Mutating a nanobody against a MerR family regulator

Our target is a MerR family transcriptional regulator from Actinomycetes, or possibly one domain of it. The site is a patch of helices and loops that mixes hydrophobic and charged side chains.

Target sequence: MTAHELTIGEVADRFGLPTHVLRHWEAEGLLRPDRTASTHRRYGTDDLYRIASILNAKEAGLSLPDIRALLTATDPVSRKEVLARQRRLLAERLARTTAALRLVEGAIECTHEDITTCPNYRARVDLRLRESAHVTG

Starting nanobody: EVQLVESGGGLVQPGGSLRLSCAASGYRVSKANVGWYRQAPGKGREFVAAINFNDNIKYADSVKGRFTISRDNSKNTVYLQMNSLRAEDTAVYYCAAPGYDVFLIYYWGQGTQVTVSS

The two are predicted to dock like this:
Amino acid sequence: MTAHELTIGEVADRFGLPTHVLRHWEAEGLLRPDRTASTHRRYGTDDLYRIASILNAKEAGLSLPDIRALLTATDPVSRKEVLARQRRLLAERLARTTAALRLVEGAIECTHEDITTCPNYRARVDLRLRESAHVTG
Amino acid sequence: EVQLVESGGGLVQPGGSLRLSCAASGYRVSKANVGWYRQAPGKGREFVAAINFNDNIKYADSVKGRFTISRDNSKNTVYLQMNSLRAEDTAVYYCAAPGYDVFLIYYWGQGTQVTVSS
């Protein structure tokens, strides 16, 4: 008996997850809840922390295999390698998102339409056109 | 509050055996990855062995075949059985575990000295 153990339904409700997701994570080796004598799953505080951290990792863009690798890693070198790969992917995404933001900002300036406020955007179009004509495969 | 406490170190002759214990409180070894690390004088801390919560085990090449890691969930304790000890195994041995979190905070014990000499 412990008042702080939760059923799969209570955990699902608490985290806004379908129960089949929790079962899937168990099958994939991410969770290992305790079982009652009647084989019902029981989730303690340690399981709740793990579930919350899996959700945080998914928000950071980690794949389920990468999350499993982090949770099951038995040495710090293996963990560091997974995290370094994800850092690189996030940095690339940040750079692309930043570039996209600059493009949209330039376009907004053009659509607010003092033509004199668009010279930077026109220069970018011109540069892209020059680059496409100059490309030597 | 998480605490990891190592014990079982001592002085032993080459070829001898020791069993180290890592007793955990505030932390369930059955739900965790628990590892042993060691640090010899003048050297960095190095990985020795670990067991994860799915019962997968890994050993450093230098100890494979001589050391055995195991877990007793009823005592909330992880063991390192060290056989065929050599002078180069002399070090302070640390028990360590990441938290339950994917992105980890590591908890470390205080260390236990193992000395292998004639």

All structures and binding changes here are computed predictions, and none has been confirmed by measurement. Residues are numbered sequentially along each chain, without an antibody numbering scheme. Mutations are always in the binder, and each mutant is compared with the working design, the best so far.

1. Asp101, in the binder's CDR3 loop, rests against target Ser53. True or false: Asp101Tyr weakens binding? Prediction: false; binding barely shifts. Tyrosine keeps that contact and reaches target Tyr49, while binder Phe103 loses touch with target Asn56. The gain and loss may offset each other, and we keep aspartate.

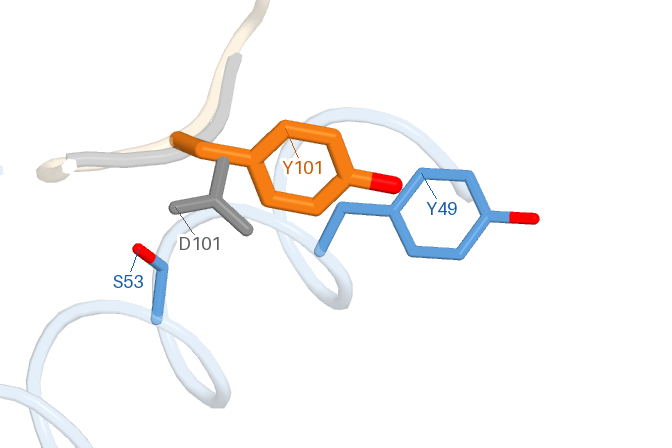
Asp101Tyr beside target Tyr49 and Ser53, with the old side chain gray, the new one orange and target residues blue. In every panel, a dashed line is a polar contact in that particular model; the text counts only contacts that most of the models share.

2. Lys31 in CDR1 forms a salt bridge with target Asp47, lies against Asp46 and hydrogen-bonds to the Arg32 backbone, while its own backbone bonds to target Arg50. If we introduce Lys31Trp, should the binder improve? Prediction: no, expect a large decline. The mutant cannot be placed on the target with any confidence. A bulky, uncharged ring probably suits this acidic patch much less than a flexible, positive side chain. Lysine stays.

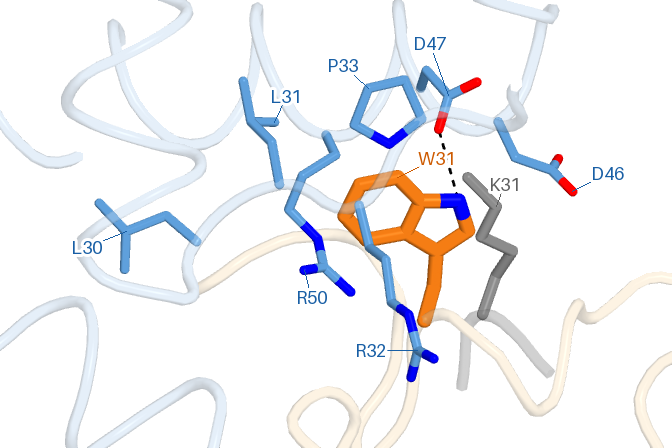
Lys31Trp among target residues including Arg32, Asp46, Asp47 and Arg50.

3. Phe103 in CDR3 nestles against target Asn56, Ala57, Leu62 and Leu83. Is Phe103Tyr favourable or unfavourable for binding? Prediction: neither; it looks neutral. Tyrosine retains only the leucine contacts, and binder Lys31 gains a salt bridge to target Asp34. Keeping a ring against the leucines may be enough, but the hydroxyl brings no evident benefit, so we leave this mutation behind.

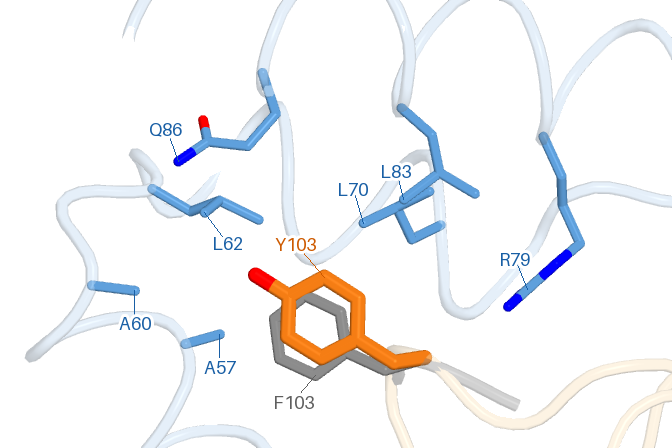
Phe103Tyr with target residues including Ala57, Leu62, Arg79 and Leu83.

4. Consider the same phenylalanine on its largely hydrophobic patch. True or false: Phe103Gln makes a weaker binder? Prediction: false; binding hardly moves. Glutamine gives up the ring's packing, but its backbone hydrogen-bonds to target Arg79. Among other shifts, binder Leu104 meets target Leu83, binder Lys31 pairs with target Asp34, and binder Val102 loses target Ser53. Such adjustments may compensate, suggesting the ring itself is dispensable. The working design is unchanged.

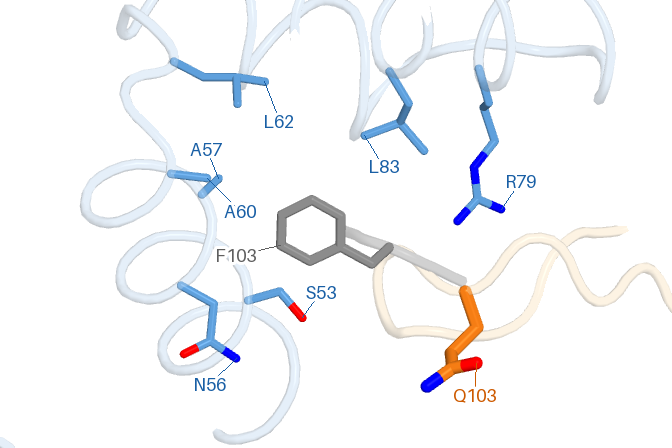
Phe103Gln with target residues including Asn56, Leu62, Arg79 and Leu83.

5. Asn54 in CDR2 hydrogen-bonds to the backbone of target Gly29. Should we expect Asn54Leu to improve the binder? Prediction: yes, improvement expected. Leucine packs against that glycine instead, although binder Asn52 loses its hydrogen bond to target Thr72 and framework Phe47 loses target Asp75. Nonpolar packing on this loop may be worth more than a hydrogen bond for which water competes. Asn54Leu enters the working design.

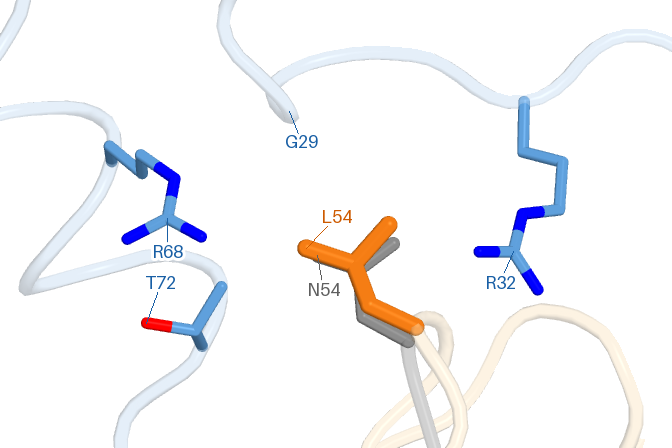
Asn54Leu with target Gly29, Arg32, Arg68 and Thr72.

6. Next door in CDR2, Asp55 forms a salt bridge with target Arg32. True or false: Asp55Glu weakens binding? Prediction: false; binding is about the same. Glutamate keeps the charge but finds no lasting partner on the target. The bridge may therefore contribute little, as is common for ion pairs exposed to water. We retain aspartate.

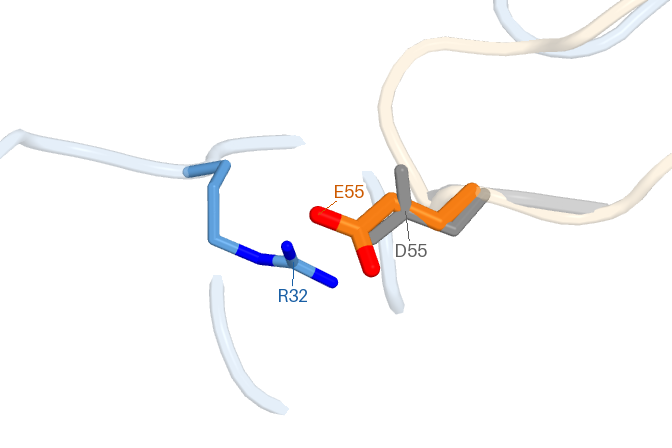
Asp55Glu beside target Arg32.

7. In the working design, Tyr106 of CDR3 lies against target Asp75, Pro76 and Arg79 and hydrogen-bonds to the Asp75 backbone. If we introduce Tyr106Phe, should binding improve? Prediction: no, expect no meaningful change. Phenylalanine holds no consistent contact here. Binder Lys31 gains the bridge to target Asp34, while binder Val102 loses target Ile54. These contacts do not clearly explain why so little changes. The mutation is set aside.

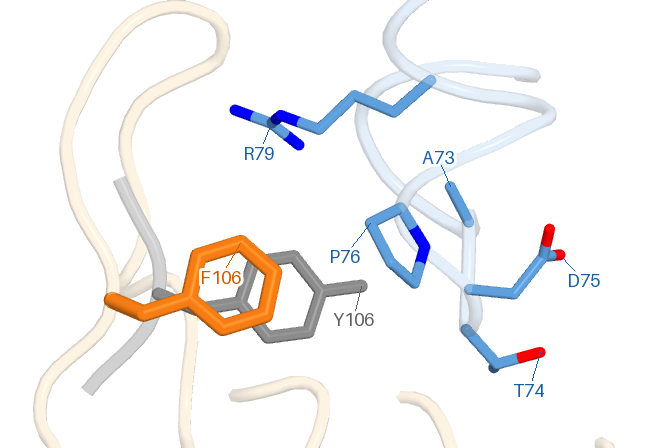
Tyr106Phe with target Ala73, Thr74, Asp75, Pro76 and Arg79.

8. Return to binder Asp101, which touches target Ser53. Is Asp101Val favourable or unfavourable? Prediction: neither; it appears neutral. Like tyrosine, valine adds contact with target Tyr49 while binder Phe103 loses target Asn56. Acidic, aromatic and branched side chains all fare alike, which suggests a permissive position. We stay with aspartate.

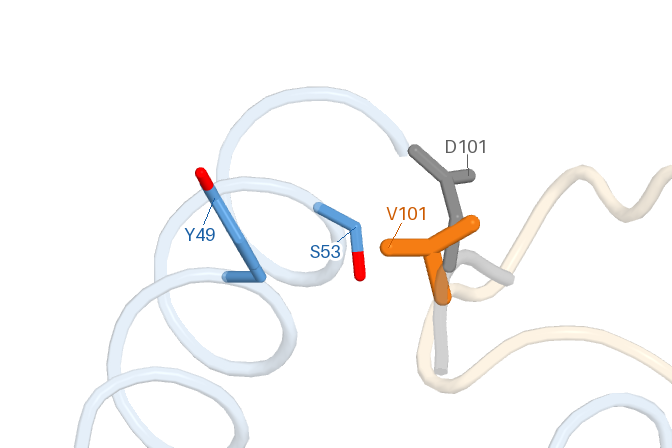
Asp101Val beside target Tyr49 and Ser53.

9. Tyr100 in CDR3 leans on target Asp46. True or false: Tyr100Leu weakens binding? Prediction: false; there is scarcely a difference. Leucine touches the same aspartate, binder Lys31 adds the bridge to target Asp34, and binder Tyr106 bonds to the backbone of target Thr74. The contact at position 100 apparently needs neither ring nor hydroxyl. We do not adopt the mutation.

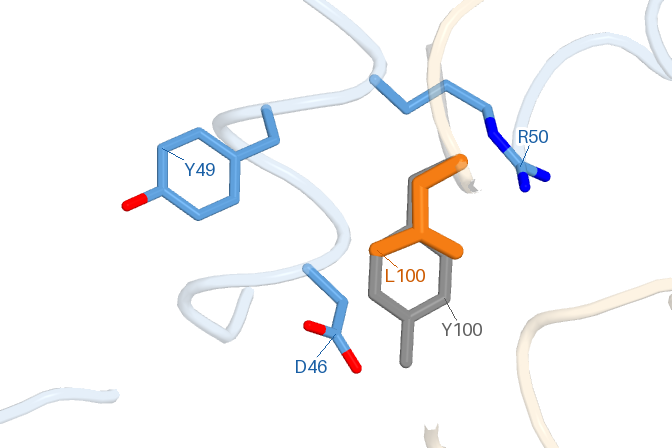
Tyr100Leu with target Asp46, Tyr49 and Arg50.

10. Binder Lys31 pairs with target Asp47, and binder Tyr106 lies along target Asp75, Pro76 and Arg79. Phe53 of CDR2 sits among target Leu30, Arg32, Arg50, Leu71 and Thr72. Should Lys31Arg + Phe53Asp + Tyr106Met improve the binder? Prediction: no, expect a decline. Arginine forms salt bridges with target Asp34, Asp46 and Asp47, while binder Arg28 loses its bridge to Asp46. The new aspartate pairs with target Arg32 but loses the ring's packing, and methionine touches only target Thr74. The lost packing may outweigh the new ion pairs, though no single mutation can be blamed. None is kept.

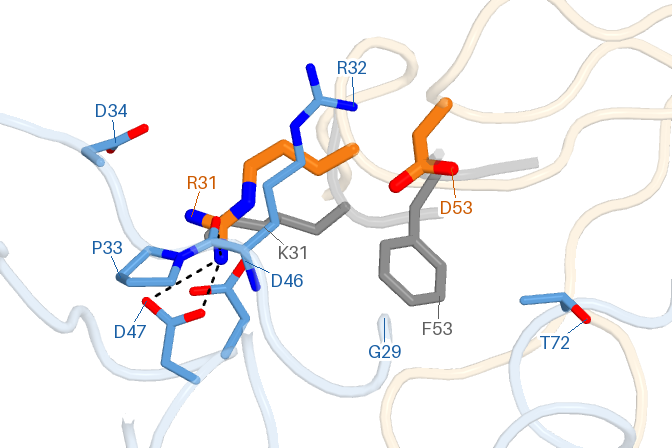
Lys31Arg + Phe53Asp with target residues including Arg32, Asp34, Asp46 and Asp47.

11. Binder Phe103 still covers target Asn56, Ala57, Leu62 and Leu83. Is Phe103Ile favourable or unfavourable? Prediction: neither; binding looks much the same. Isoleucine only grazes target Leu70, Arg79 and Leu83. Binder Lys31, Phe47 and Asn52 gain contacts, while binder Tyr106 loses target Asp75. As with tyrosine and glutamine, the wider interface seems to absorb the change. Phenylalanine remains.

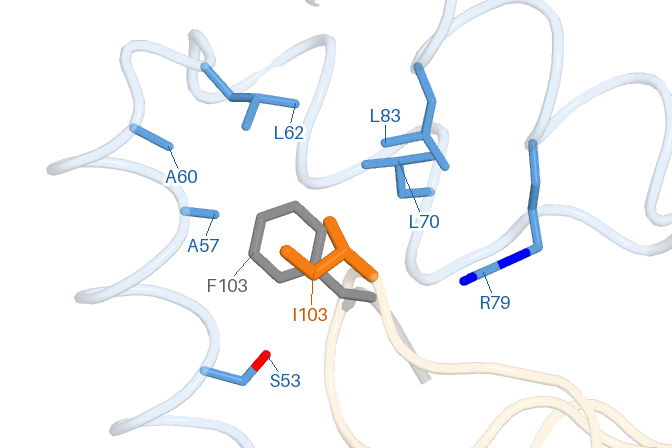
Phe103Ile with target residues including Leu62, Leu70, Arg79 and Leu83.

12. Leu104 in CDR3 now contacts the target only through a hydrogen bond from its backbone to Arg79. True or false: Leu104Gly makes a weaker binder? Prediction: false, it becomes a stronger one. Glycine preserves that bond, binder Val102 reaches target Ile67, and binder Lys31 pairs with target Asp34. That pairing also appears in neutral mutants, so a likelier explanation is that glycine's small size and flexible backbone let CDR3 settle more snugly. We carry Leu104Gly forward.

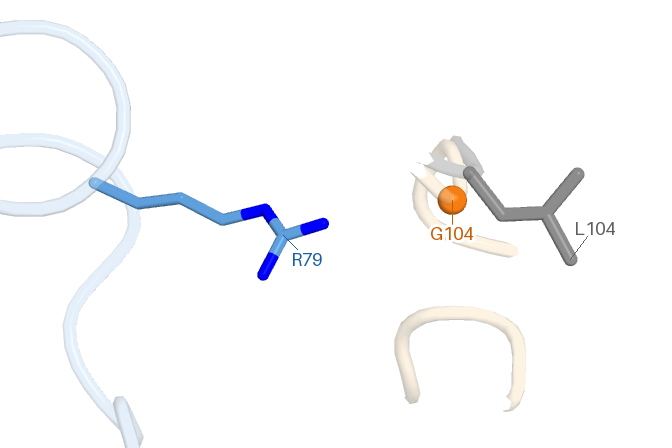
Leu104Gly beside target Arg79.

13. With glycine in place, binder Tyr106 touches target Pro76 and Arg79. Should we expect Tyr106Phe to help in this setting? Prediction: no, expect no real change. This time phenylalanine keeps those contacts and extends to target Thr74 and Asp75. Binder Asn33 gains packing against target Ala73, but framework Tyr37 loses target Pro76. Broader contact apparently need not mean better predicted binding, and the working design stands.

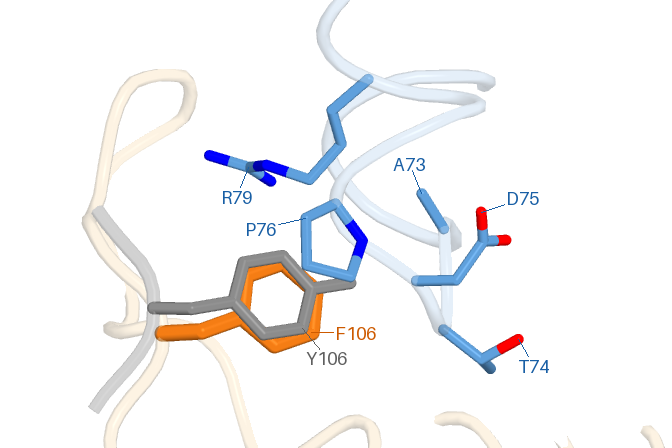
Tyr106Phe alongside target Ala73 through Pro76, and Arg79.

14. In CDR3, Pro98 just brushes target Arg79, Ile105 has no persistent contact, and Tyr106 rests on target Pro76 and Arg79. Is Pro98Asn + Ile105Pro + Tyr106Phe favourable or unfavourable? Prediction: favourable. Asparagine hydrogen-bonds to the backbone of target Ala73, the new proline grazes Arg79, and phenylalanine spreads over target Ala73 through Pro76, and Arg79. The backbones of binder Gly99 and Phe103 gain bonds to target Arg50 and Arg79 respectively, though binder Asn33, Tyr37 and Ala50 lose contacts. Relocating the proline may reshape the loop to fit. Tyr106Phe alone looks neutral, so the gain seems to need at least one of its companions. All three join the working design.

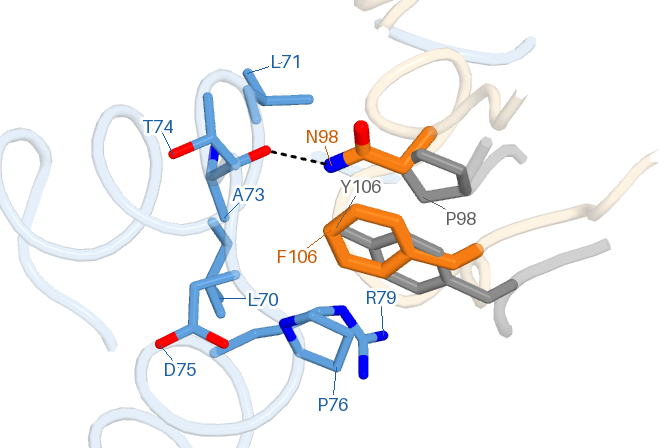
Pro98Asn + Tyr106Phe with target residues including Ala73, Thr74, Pro76 and Arg79.

15. Val34 in CDR1 makes no sustained contact with the target. True or false: Val34Thr weakens binding? Prediction: false; binding barely changes. Threonine does not engage the target either, and its similar shape probably leaves the loop undisturbed. We keep valine.

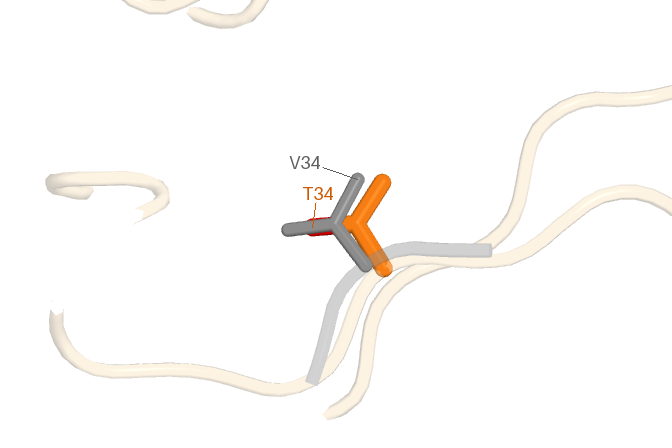
Val34Thr, with no target residue close enough to be drawn.

The best design carries Asn54Leu + Pro98Asn + Leu104Gly + Ile105Pro + Tyr106Phe. It is predicted to bind far better than the starting nanobody, and its interface is modelled with confidence.

Final sequence: EVQLVESGGGLVQPGGSLRLSCAASGYRVSKANVGWYRQAPGKGREFVAAINFLDNIKYADSVKGRFTISRDNSKNTVYLQMNSLRAEDTAVYYCAANGYDVFGPFYWGQGTQVTVSS

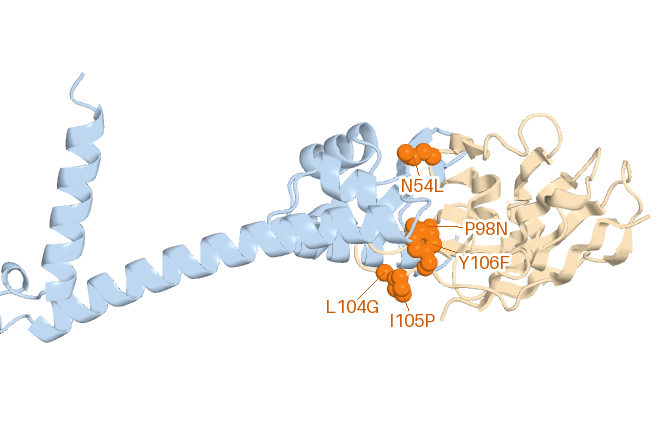
The final complex, with the target pale blue, the binder pale orange and side chains that differ from the start as orange spheres.

What, then, does this target want? In CDR1, the predictions favour positive side chains, Arg28 and Lys31, facing target Asp34, Asp46 and Asp47. In CDR2 they favour nonpolar packing, with Phe53 against target Leu30 and Leu71, and Leu54 against target Gly29. In CDR3, Val102 occupies the hydrophobic patch of target Ile54, Ala57, Ile67, Leu70 and Leu71. The case for binder Arg28 and Val102 rests on contacts alone, since neither is mutated.

Elsewhere in CDR3, the predictions seem to reward loop shape and backbone hydrogen bonds over bulk. They favour Gly104, and the combination of Asn98, Pro105 and Phe106 along the target stretch from Ala73 to Arg79. Binder positions 34, 55, 100, 101 and 103 accept the replacements tried without predicted gain. The predictions argue against a bulky, uncharged residue at binder position 31 and, less certainly, against trading the ring at binder position 53 for a charge.